# Designing a minibinder for a Streptomyces acetyltransferase

The target is a GNAT family acetyltransferase from Streptomyces sp. PsTaAH-137. Its site offers a strand for backbone pairing, surrounded by hydrophobic patches and charged side chains.

Target sequence: MNCGPNAIRTDTVGTTGLLAVERKESRDVIGYCGLIDTGRGATGEPEIAFELLKRSQRRGYATEASLAVLEWARSSGYERLWATVWDWNTASRRVLAKIGFTETDRKEVDPVRGTTLFVTLRL

Starting binder, 85 residues: MSLNLPLIEFQKDKNGKIVKIKISRDGKSKKEIKIGEKLSKEDKEFVEEMKKKIEKLIKEIKKEGSKAAGDPLSVENFLKENKLN

Structure prediction before any mutation:
């Protein structure tokens, strides 16, 4: 019976949200980045999530947007963030490592879809 | 900076209830709206337009094959669960 952490004793107010990744020049939205409470981690330790259109990848946009989300998380009082990423998703793993996330021992194996890696960053 | 990062942020209490909403058209200047206050027409339009753009984006990403960090269903659920006036 694991429904996530239920032993919260703090009055900490969590913050979640979503940023649209919009290029200034063309005003098109090419991705999103955000802080999401998925229920998989401790309360007050949200996950960062990001996705970009394929044609907009490998141009530093995910890194730029993720750094803004890290600043947002720090200003919100968070002490730790998580991310989940497929083991085969090397591009996203590189972005997460570049912005300071480190791998943990937690993994979720799906024999069809791959292994979900859990990575974390202390703010 | 090459990006403009408009933001919708929900501040929740320990029980998961939304108590404040913050919006930002540039990702830097945030306007705070307490739960129970009416959104202005302009702010409501901004939120709805941003949600539509992200929903459209998610559909486009699904056609390309997902390469997300995180779970795309969690983002879709986030948009659906955080209803605004």
């Amino acid at each position: 019976m694991n429904c996530g952490p239920n032993a919260i004793r703090t009055d900490t107010v969590g913050t979640t949200g979503l940023l649209a990744v919009e290029r200034k020049e063309s005003r098109d939205v090419i991705g999103y980045c955000g802080l999401i409470d998925t229920g998989r981690g401790a309360t007050g330790e949200p996950e960062i999530a990001f996705e970009l259109l394929k044609r907009s990848q490998r141009r530093g946009y995910a890194t730029e947007a993720s750094l803004a989300v890290l600043e947002w998380a720090r200003s919100s009082g968070y002490e730790r963030l998580w991310a989940t990423v497929w083991d085969w998703n090397t591009a996203s793993r590189r972005v997460l490592a570049k912005i300071g996330f480190t791998e943990t021992d937690r993994k979720e194996v799906d024999p069809v879809r791959g292994t979900t890696l859990f990575v974390t960053l202390r703010l | 900076m090459s990006l403009n990062l408009p933001l919708i942020e929900f501040q929740k209490d320990k029980n998961g209830k939304i108590v404040k909403i913050k919006i930002s058209r540039d990702g830097k200047s945030k306007k705070e709206i307490k739960i129970g206050e009416k959104l202005s027409k302009e702010d409501k339009e901004f939120v709805e337009e941003m949600k539509k753009k992200i929903e459209k984006l998610i559909k486009e990403i699904k056609k390309e094959g997902s390469k997300a960090a995180g779970d795309p269903l969690s983002v879709e659920n986030f948009l659906k669960e955080n209803k605004l006036n």

All structures and outcomes here are computed predictions, plausible but untested by experiment. Every swap is in the binder and is made on the current lead, initially the starting sequence.

## Design 1: S2->E/M50->F

Compared with the starting binder, does S2->E/M50->F improve predicted binding?

Result: Yes, it does. Binder E2 trades serine's hydrogen bonding with target E64 for a salt bridge to target K24. Binder F50 rests on target L18 and A20, where methionine met L19 and A20. Either charge pairing or aromatic packing could explain the gain. This becomes the current lead.

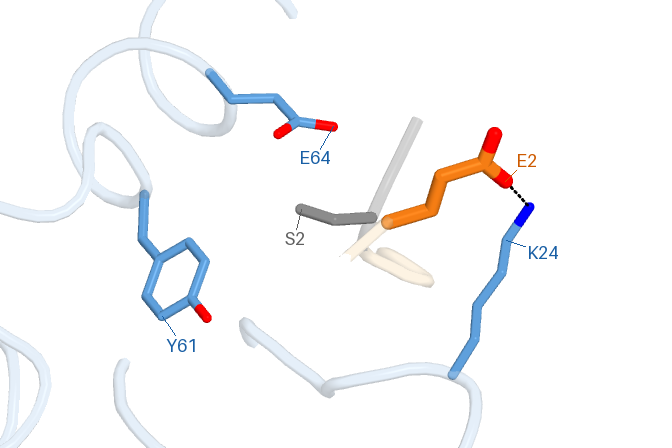
S2->E beside target K24, Y61 and E64, with the old side chain gray, the new one orange and target residues blue. Only one of the repeated predictions is pictured each time, with dashes for its possible hydrogen bonds; the text counts only contacts that most of the models share.

## Design 2: F10->E/K67->Q

Can F10->E/K67->Q be regarded as beneficial for modelled binding?

Result: No, it is detrimental. The binder shifts, and its first strand loses backbone hydrogen bonds to target T16 and L18. Binder position 67 leaves target W88 and N89 for L52 and Q57. The lost strand pairing is a likely cost.

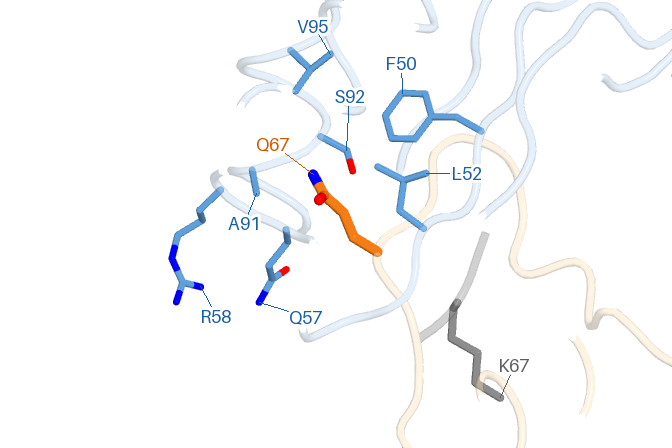
K67->Q near target F50, L52 and Q57, with the old binder overlaid on the new pose.

## Design 3: K14->R/I61->M/S66->N

Is predicted binding gained or reduced with K14->R/I61->M/S66->N?

Result: Neither; it is about the same. Binder R14 settles against target V13, binder M61 reaches beyond target E51 to Y32 and L52, and binder N66 hydrogen bonds to the target L52 backbone. Packing lost elsewhere may offset these additions. The swaps are dropped.

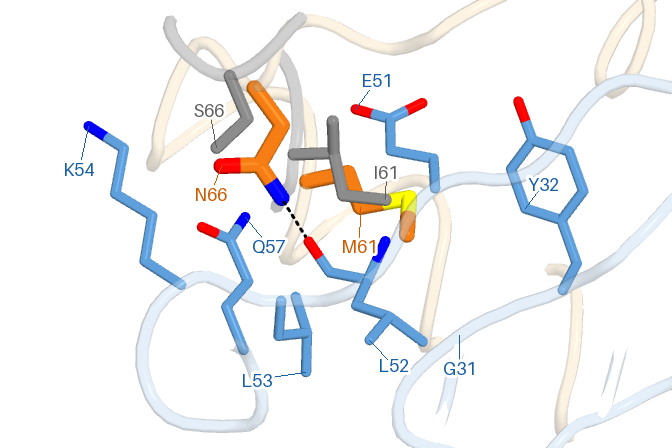
I61->M/S66->N beside target Y32, E51 and L52.

## Design 4: P6->Y/E60->R/S66->K

Against the current lead, does P6->Y/E60->R/S66->K improve computed binding?

Result: No, it declines sharply. Binder Y6 keeps proline's backbone bond to target A20 but stops packing there, while binder R60 leans on target L53 and binder K66 stays peripheral. These modest changes hardly explain the drop. Losing proline's rigidity, or placing positive charge near target K54 and R55, may contribute.

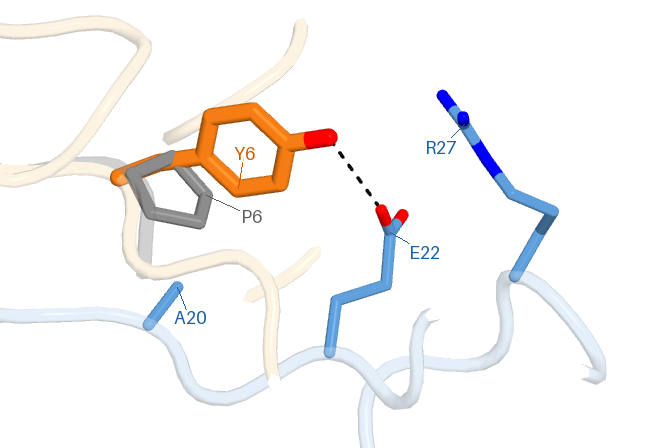
P6->Y beside target A20, E22 and R27.

## Design 5: L7->W/E9->G/F10->E

Is L7->W/E9->G/F10->E expected to benefit engagement of the target?

Result: Yes, it is beneficial. Binder W7 covers target L19 and W72 as leucine did, but offers a broader surface. Binder G9 gives up glutamate's hold on target T15 and W72, while binder Q11 and K22 now reach target V13 and T15, respectively. Binder E10 keeps the backbone bond to target T16, so that pairing needs no phenylalanine. All three swaps join the current lead.

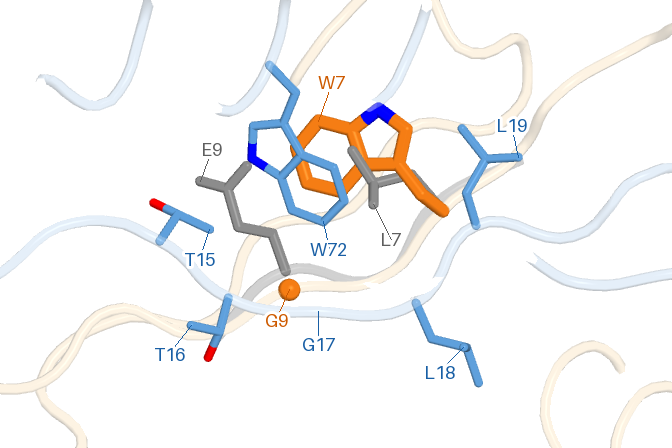
L7->W/E9->G beside target T15, L19 and W72.

## Design 6: I21->K/G27->F

Is modelled binding gained or reduced with I21->K/G27->F?

Result: Reduced. Binder F27 nestles against target L19, A68, V69 and W72, where glycine had no lasting contact. Binder position 21 stays off the interface, so the contacts do not explain the loss. Lysine might unsettle the binder's own second strand.

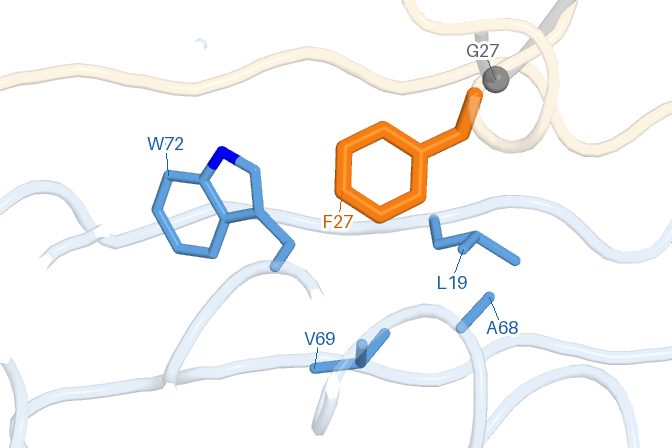
G27->F beside target L19, A68, V69 and W72.

## Design 7: G9->E/G27->F

Does G9->E/G27->F improve on the current lead's predicted binding?

Result: No, it declines. Binder F27 finds the same hydrophobic patch, but the pose moves and binder E9 forms a salt bridge with target R9. Backbone pairing with target T16 and L18 disappears, which probably outweighs the new contacts.

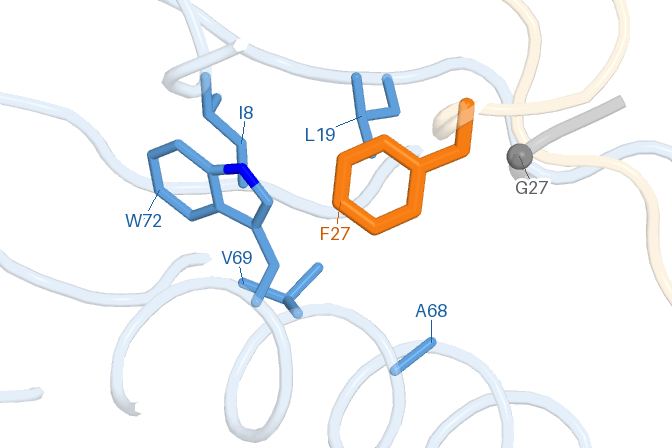
G27->F among target I8, L19, A68, V69 and W72.

## Design 8: L39->I/K67->Q

Can L39->I/K67->Q be considered beneficial for computed binding?

Result: No, it is inconsequential. Binder position 39 remains off the interface. Binder Q67, like lysine, lies against target W88 and bonds through its backbone to target E51 and N89, suggesting that the positive charge is dispensable. The current lead stays.

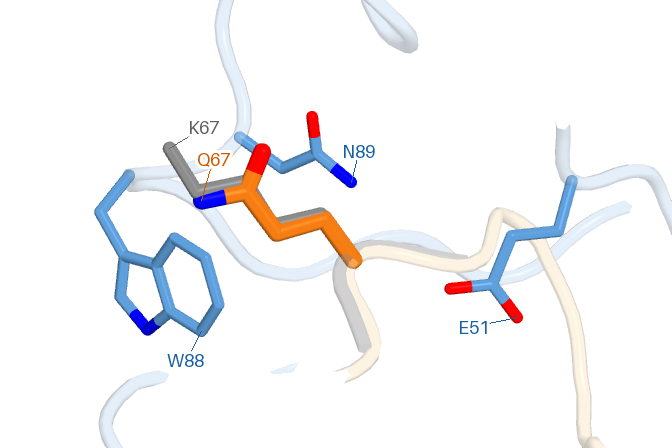
K67->Q beside target E51, W88 and N89.

## Design 9: G27->F/K51->I

Is binding predicted to rise or fall with G27->F/K51->I?

Result: Neither; it is essentially unchanged. Binder F27 again covers the patch around target L19 and W72, while binder position 51 has no lasting contact before or after. Covering more hydrophobic surface need not bring a net gain, and neither swap is kept.

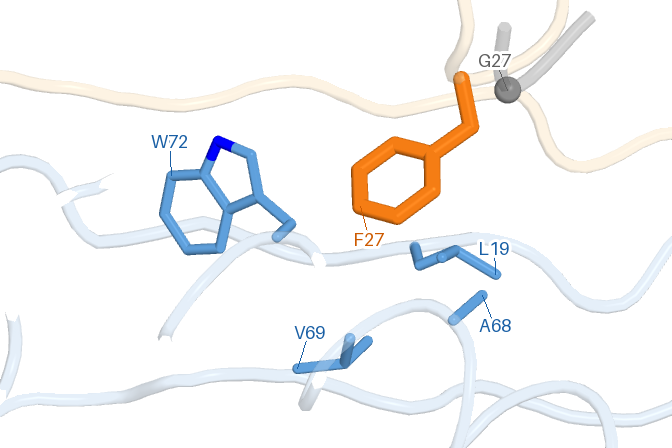
G27->F next to target L19, A68, V69 and W72.

## Design 10: W7->R/D13->E

Relative to the current lead, does W7->R/D13->E improve modelled binding?

Result: No, it declines. Binder R7 still meets target L19 and W72, but a charged group probably suits this nonpolar surface less than tryptophan does. Binder E13 loses aspartate's faint touch on target V13. The pose shifts, and hydrogen bonds to target V13 and T15 break.

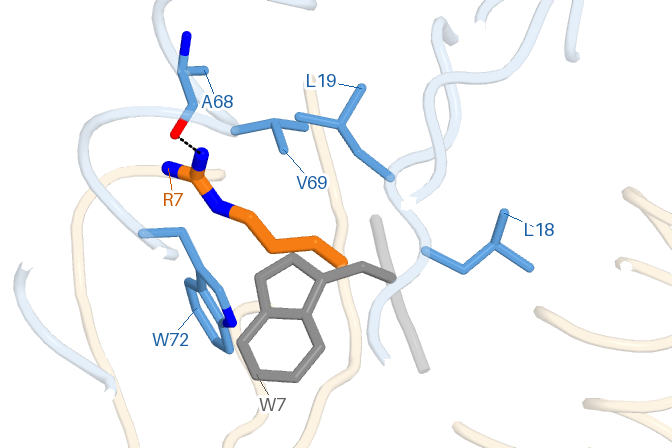
W7->R beside target L18, L19 and W72.

## Design 11: G9->E/G27->F/K67->Q

Can G9->E/G27->F/K67->Q be expected to benefit binding?

Result: No, it is detrimental. In a displaced pose, binder E9 meets target P5 and N6, and binder Q67 moves to target F50, L52 and Q57. Binder F27 reaches its usual patch, but as in design 7, lost pairing with target T16 and L18 is the likely cost.

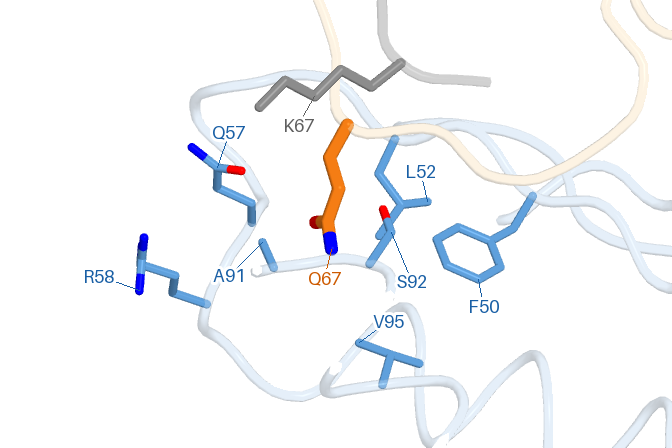
K67->Q near target F50, L52 and Q57, with the old binder overlaid on the new pose.

## Design 12: Q11->V/E64->Y

Is computed binding gained or reduced with Q11->V/E64->Y?

Result: Neither; it stays about level. Binder V11 exchanges a hydrogen bond to target V13 for packing against target T15. Binder Y64 abandons glutamate's contacts with target L53 and K54. Those contacts may be expendable, or valine may compensate. The current lead stands.

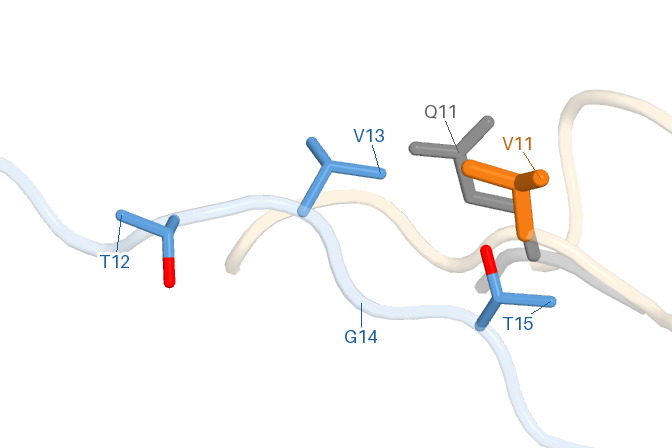
Q11->V beside target V13, G14 and T15.

## Design 13: G9->E/K67->Q/L73->E

Is the G9->E/K67->Q/L73->E version predicted to bind better than the current lead?

Result: No, worse. Binder Q67 preserves lysine's contacts, and binder position 73 stays off the interface. Binder E9 regains target T15 and W72, but binder Q11 and K22 let go of target V13 and T15. Glycine may leave room that those side chains need.

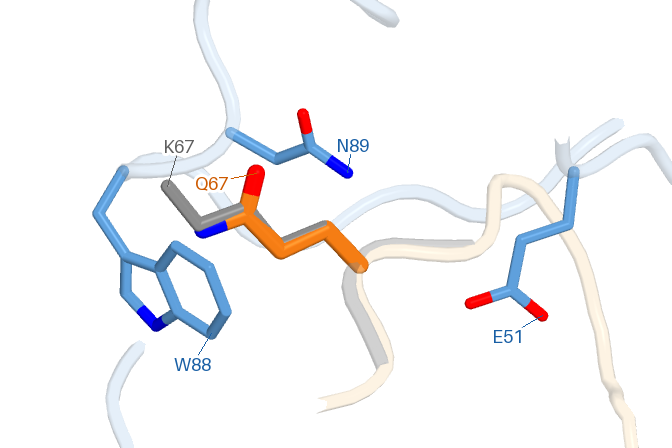
K67->Q next to target E51, W88 and N89.

## Design 14: L3->Y/F50->N

Can L3->Y/F50->N be regarded as beneficial for modelled engagement?

Result: No, it is severely detrimental. Binder L3 fits among target V21, R23, Y61 and E64, whereas the bulkier tyrosine retains only E64. Binder N50 replaces packing on target L18 and A20 with hydrogen bonds to their backbone. The binder shifts and loses strand pairing, plausibly because hydrophobic anchors are disrupted.

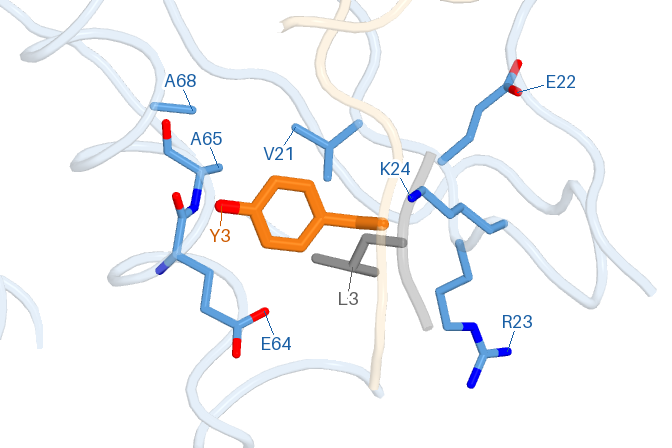
L3->Y beside target V21, R23 and E64.

## Design 15: G9->E/I21->K/K67->Q

Is predicted binding gained or reduced with G9->E/I21->K/K67->Q?

Result: Reduced. Binder E9 returns to target T15 and W72, and binder Q11 and K22 again lose their hydrogen bonds. Binder Q67 moves to target L52 and Q57, while binder K21 stays off the interface. Every design restoring E9 has fared worse, although none changes it alone.

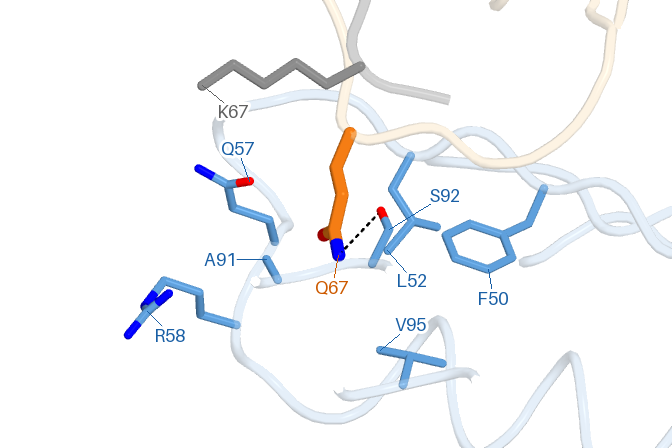
K67->Q beside target F50, L52 and Q57.

## Design 16: L3->R/K53->V

Compared with the current lead, does L3->R/K53->V improve computed binding?

Result: No, it declines. Binder R3 gains a salt bridge to target E64 but loses leucine's fit against target V21 and R23. Binder V53 still touches target V29 but forfeits lysine's salt bridge to target E22 and hydrogen bond to target R27. Either loss could be responsible.

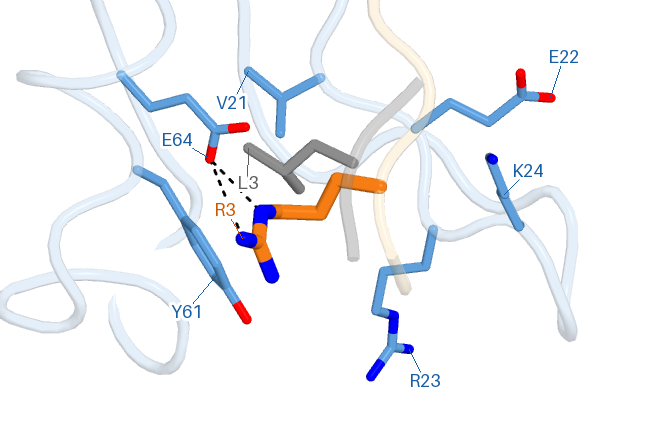
L3->R among target V21, R23, Y61 and E64.

## Design 17: Q11->N/L57->Q

Is Q11->N/L57->Q expected to benefit engagement of the target?

Result: No, it is detrimental. Binder L57 spans target V29, I30, G31, Y32 and L53, while glutamine retains only V29. Binder position 11 switches its hydrogen bond from target V13 to T15. A polar amide on the largely hydrophobic patch seems the likelier problem.

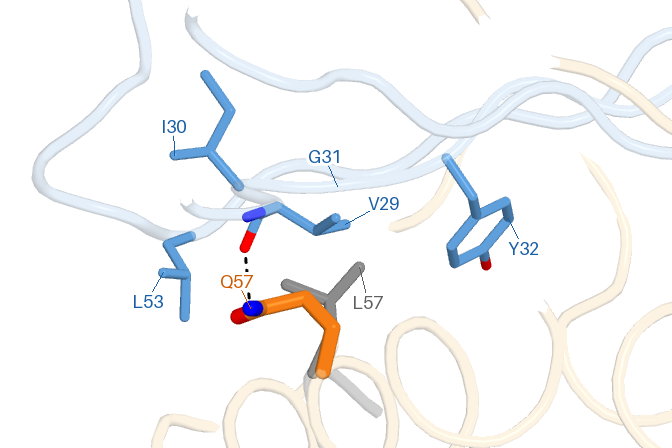
L57->Q beside target V29, I30, G31, Y32 and L53.

## Design 18: K14->R/A68->K/G70->S

Is modelled binding gained or reduced with K14->R/A68->K/G70->S?

Result: Reduced. Binder K68 loses alanine's backbone bonds to target E51 and N89, and binder S70 loses glycine's to target T84. Binder position 14 remains out of contact. The loop at 68 and 70 probably needs small residues to bring its backbone close.

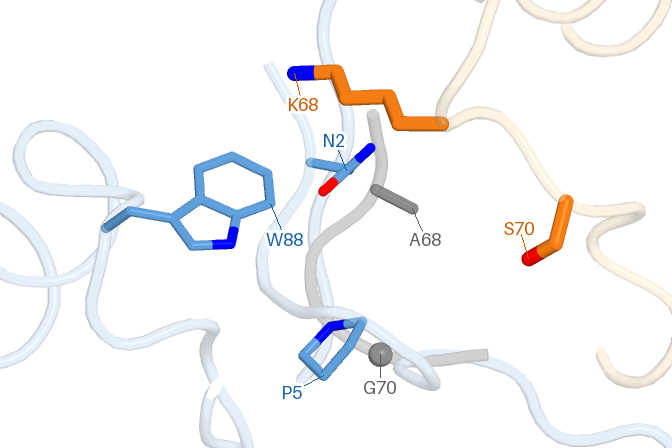
A68->K/G70->S with target N2, P5 and W88, the old binder overlaid on the new pose.

## Design 19: W7->L/P72->D

Does W7->L/P72->D improve on the current lead's predicted binding?

Result: No, it declines. Binder L7 still touches target L19 and W72, but with a smaller side chain. Binder D72 puts negative charge near target E51, which proline only grazed. Thinner packing and repulsion could both contribute.

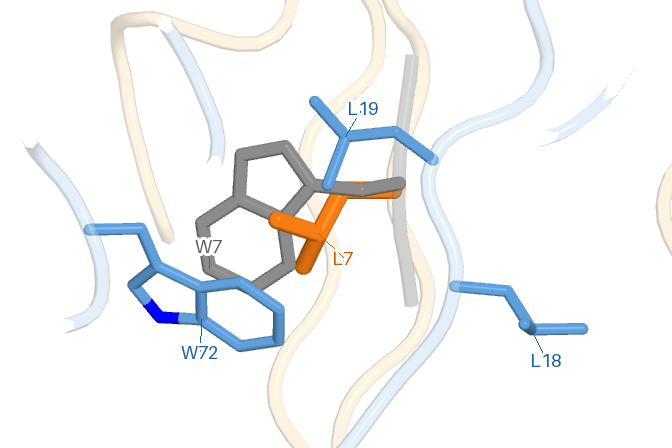
W7->L beside target L18, L19 and W72.

## What this target wants from a binder

Design 5 is the best overall, predicted to bind far better than the start. It carries S2->E/L7->W/E9->G/F10->E/M50->F.

Final sequence: MELNLPWIGEQKDKNGKIVKIKISRDGKSKKEIKIGEKLSKEDKEFVEEFKKKIEKLIKEIKKEGSKAAGDPLSVENFLKENKLN

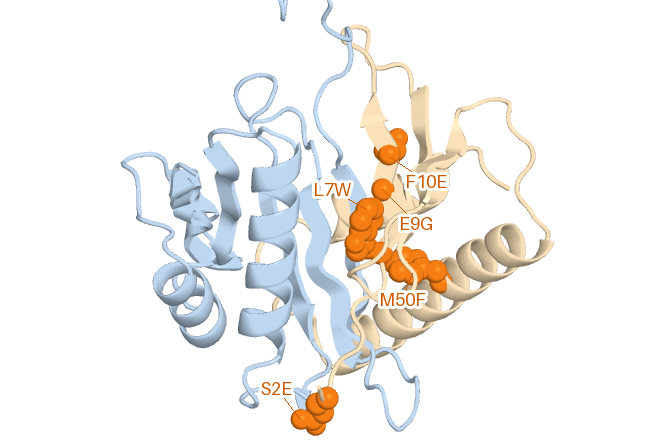
The final complex, with the target pale blue, the binder pale orange and side chains that differ from the start as orange spheres.

The predictions favor a binder whose backbone at positions 2, 4, 6, 8 and 10 pairs along target K24 to T16. They also favor hydrophobic anchors: binder L3 against target V21 and Y61, binder W7 on target L19 and W72, binder F50 over target L18 to A20, and binder L57 by target V29 to Y32.

Because swaps come in groups, individual preferences remain inferences. In the binder, the predictions lean toward glutamate at 2, proline at 6, glycine at 9, lysine at 53 and small residues at 68 and 70. They disfavor polar or charged anchors, tyrosine at 3, an acid at 72 beside target E51, and any new contact bought at the expense of backbone pairing.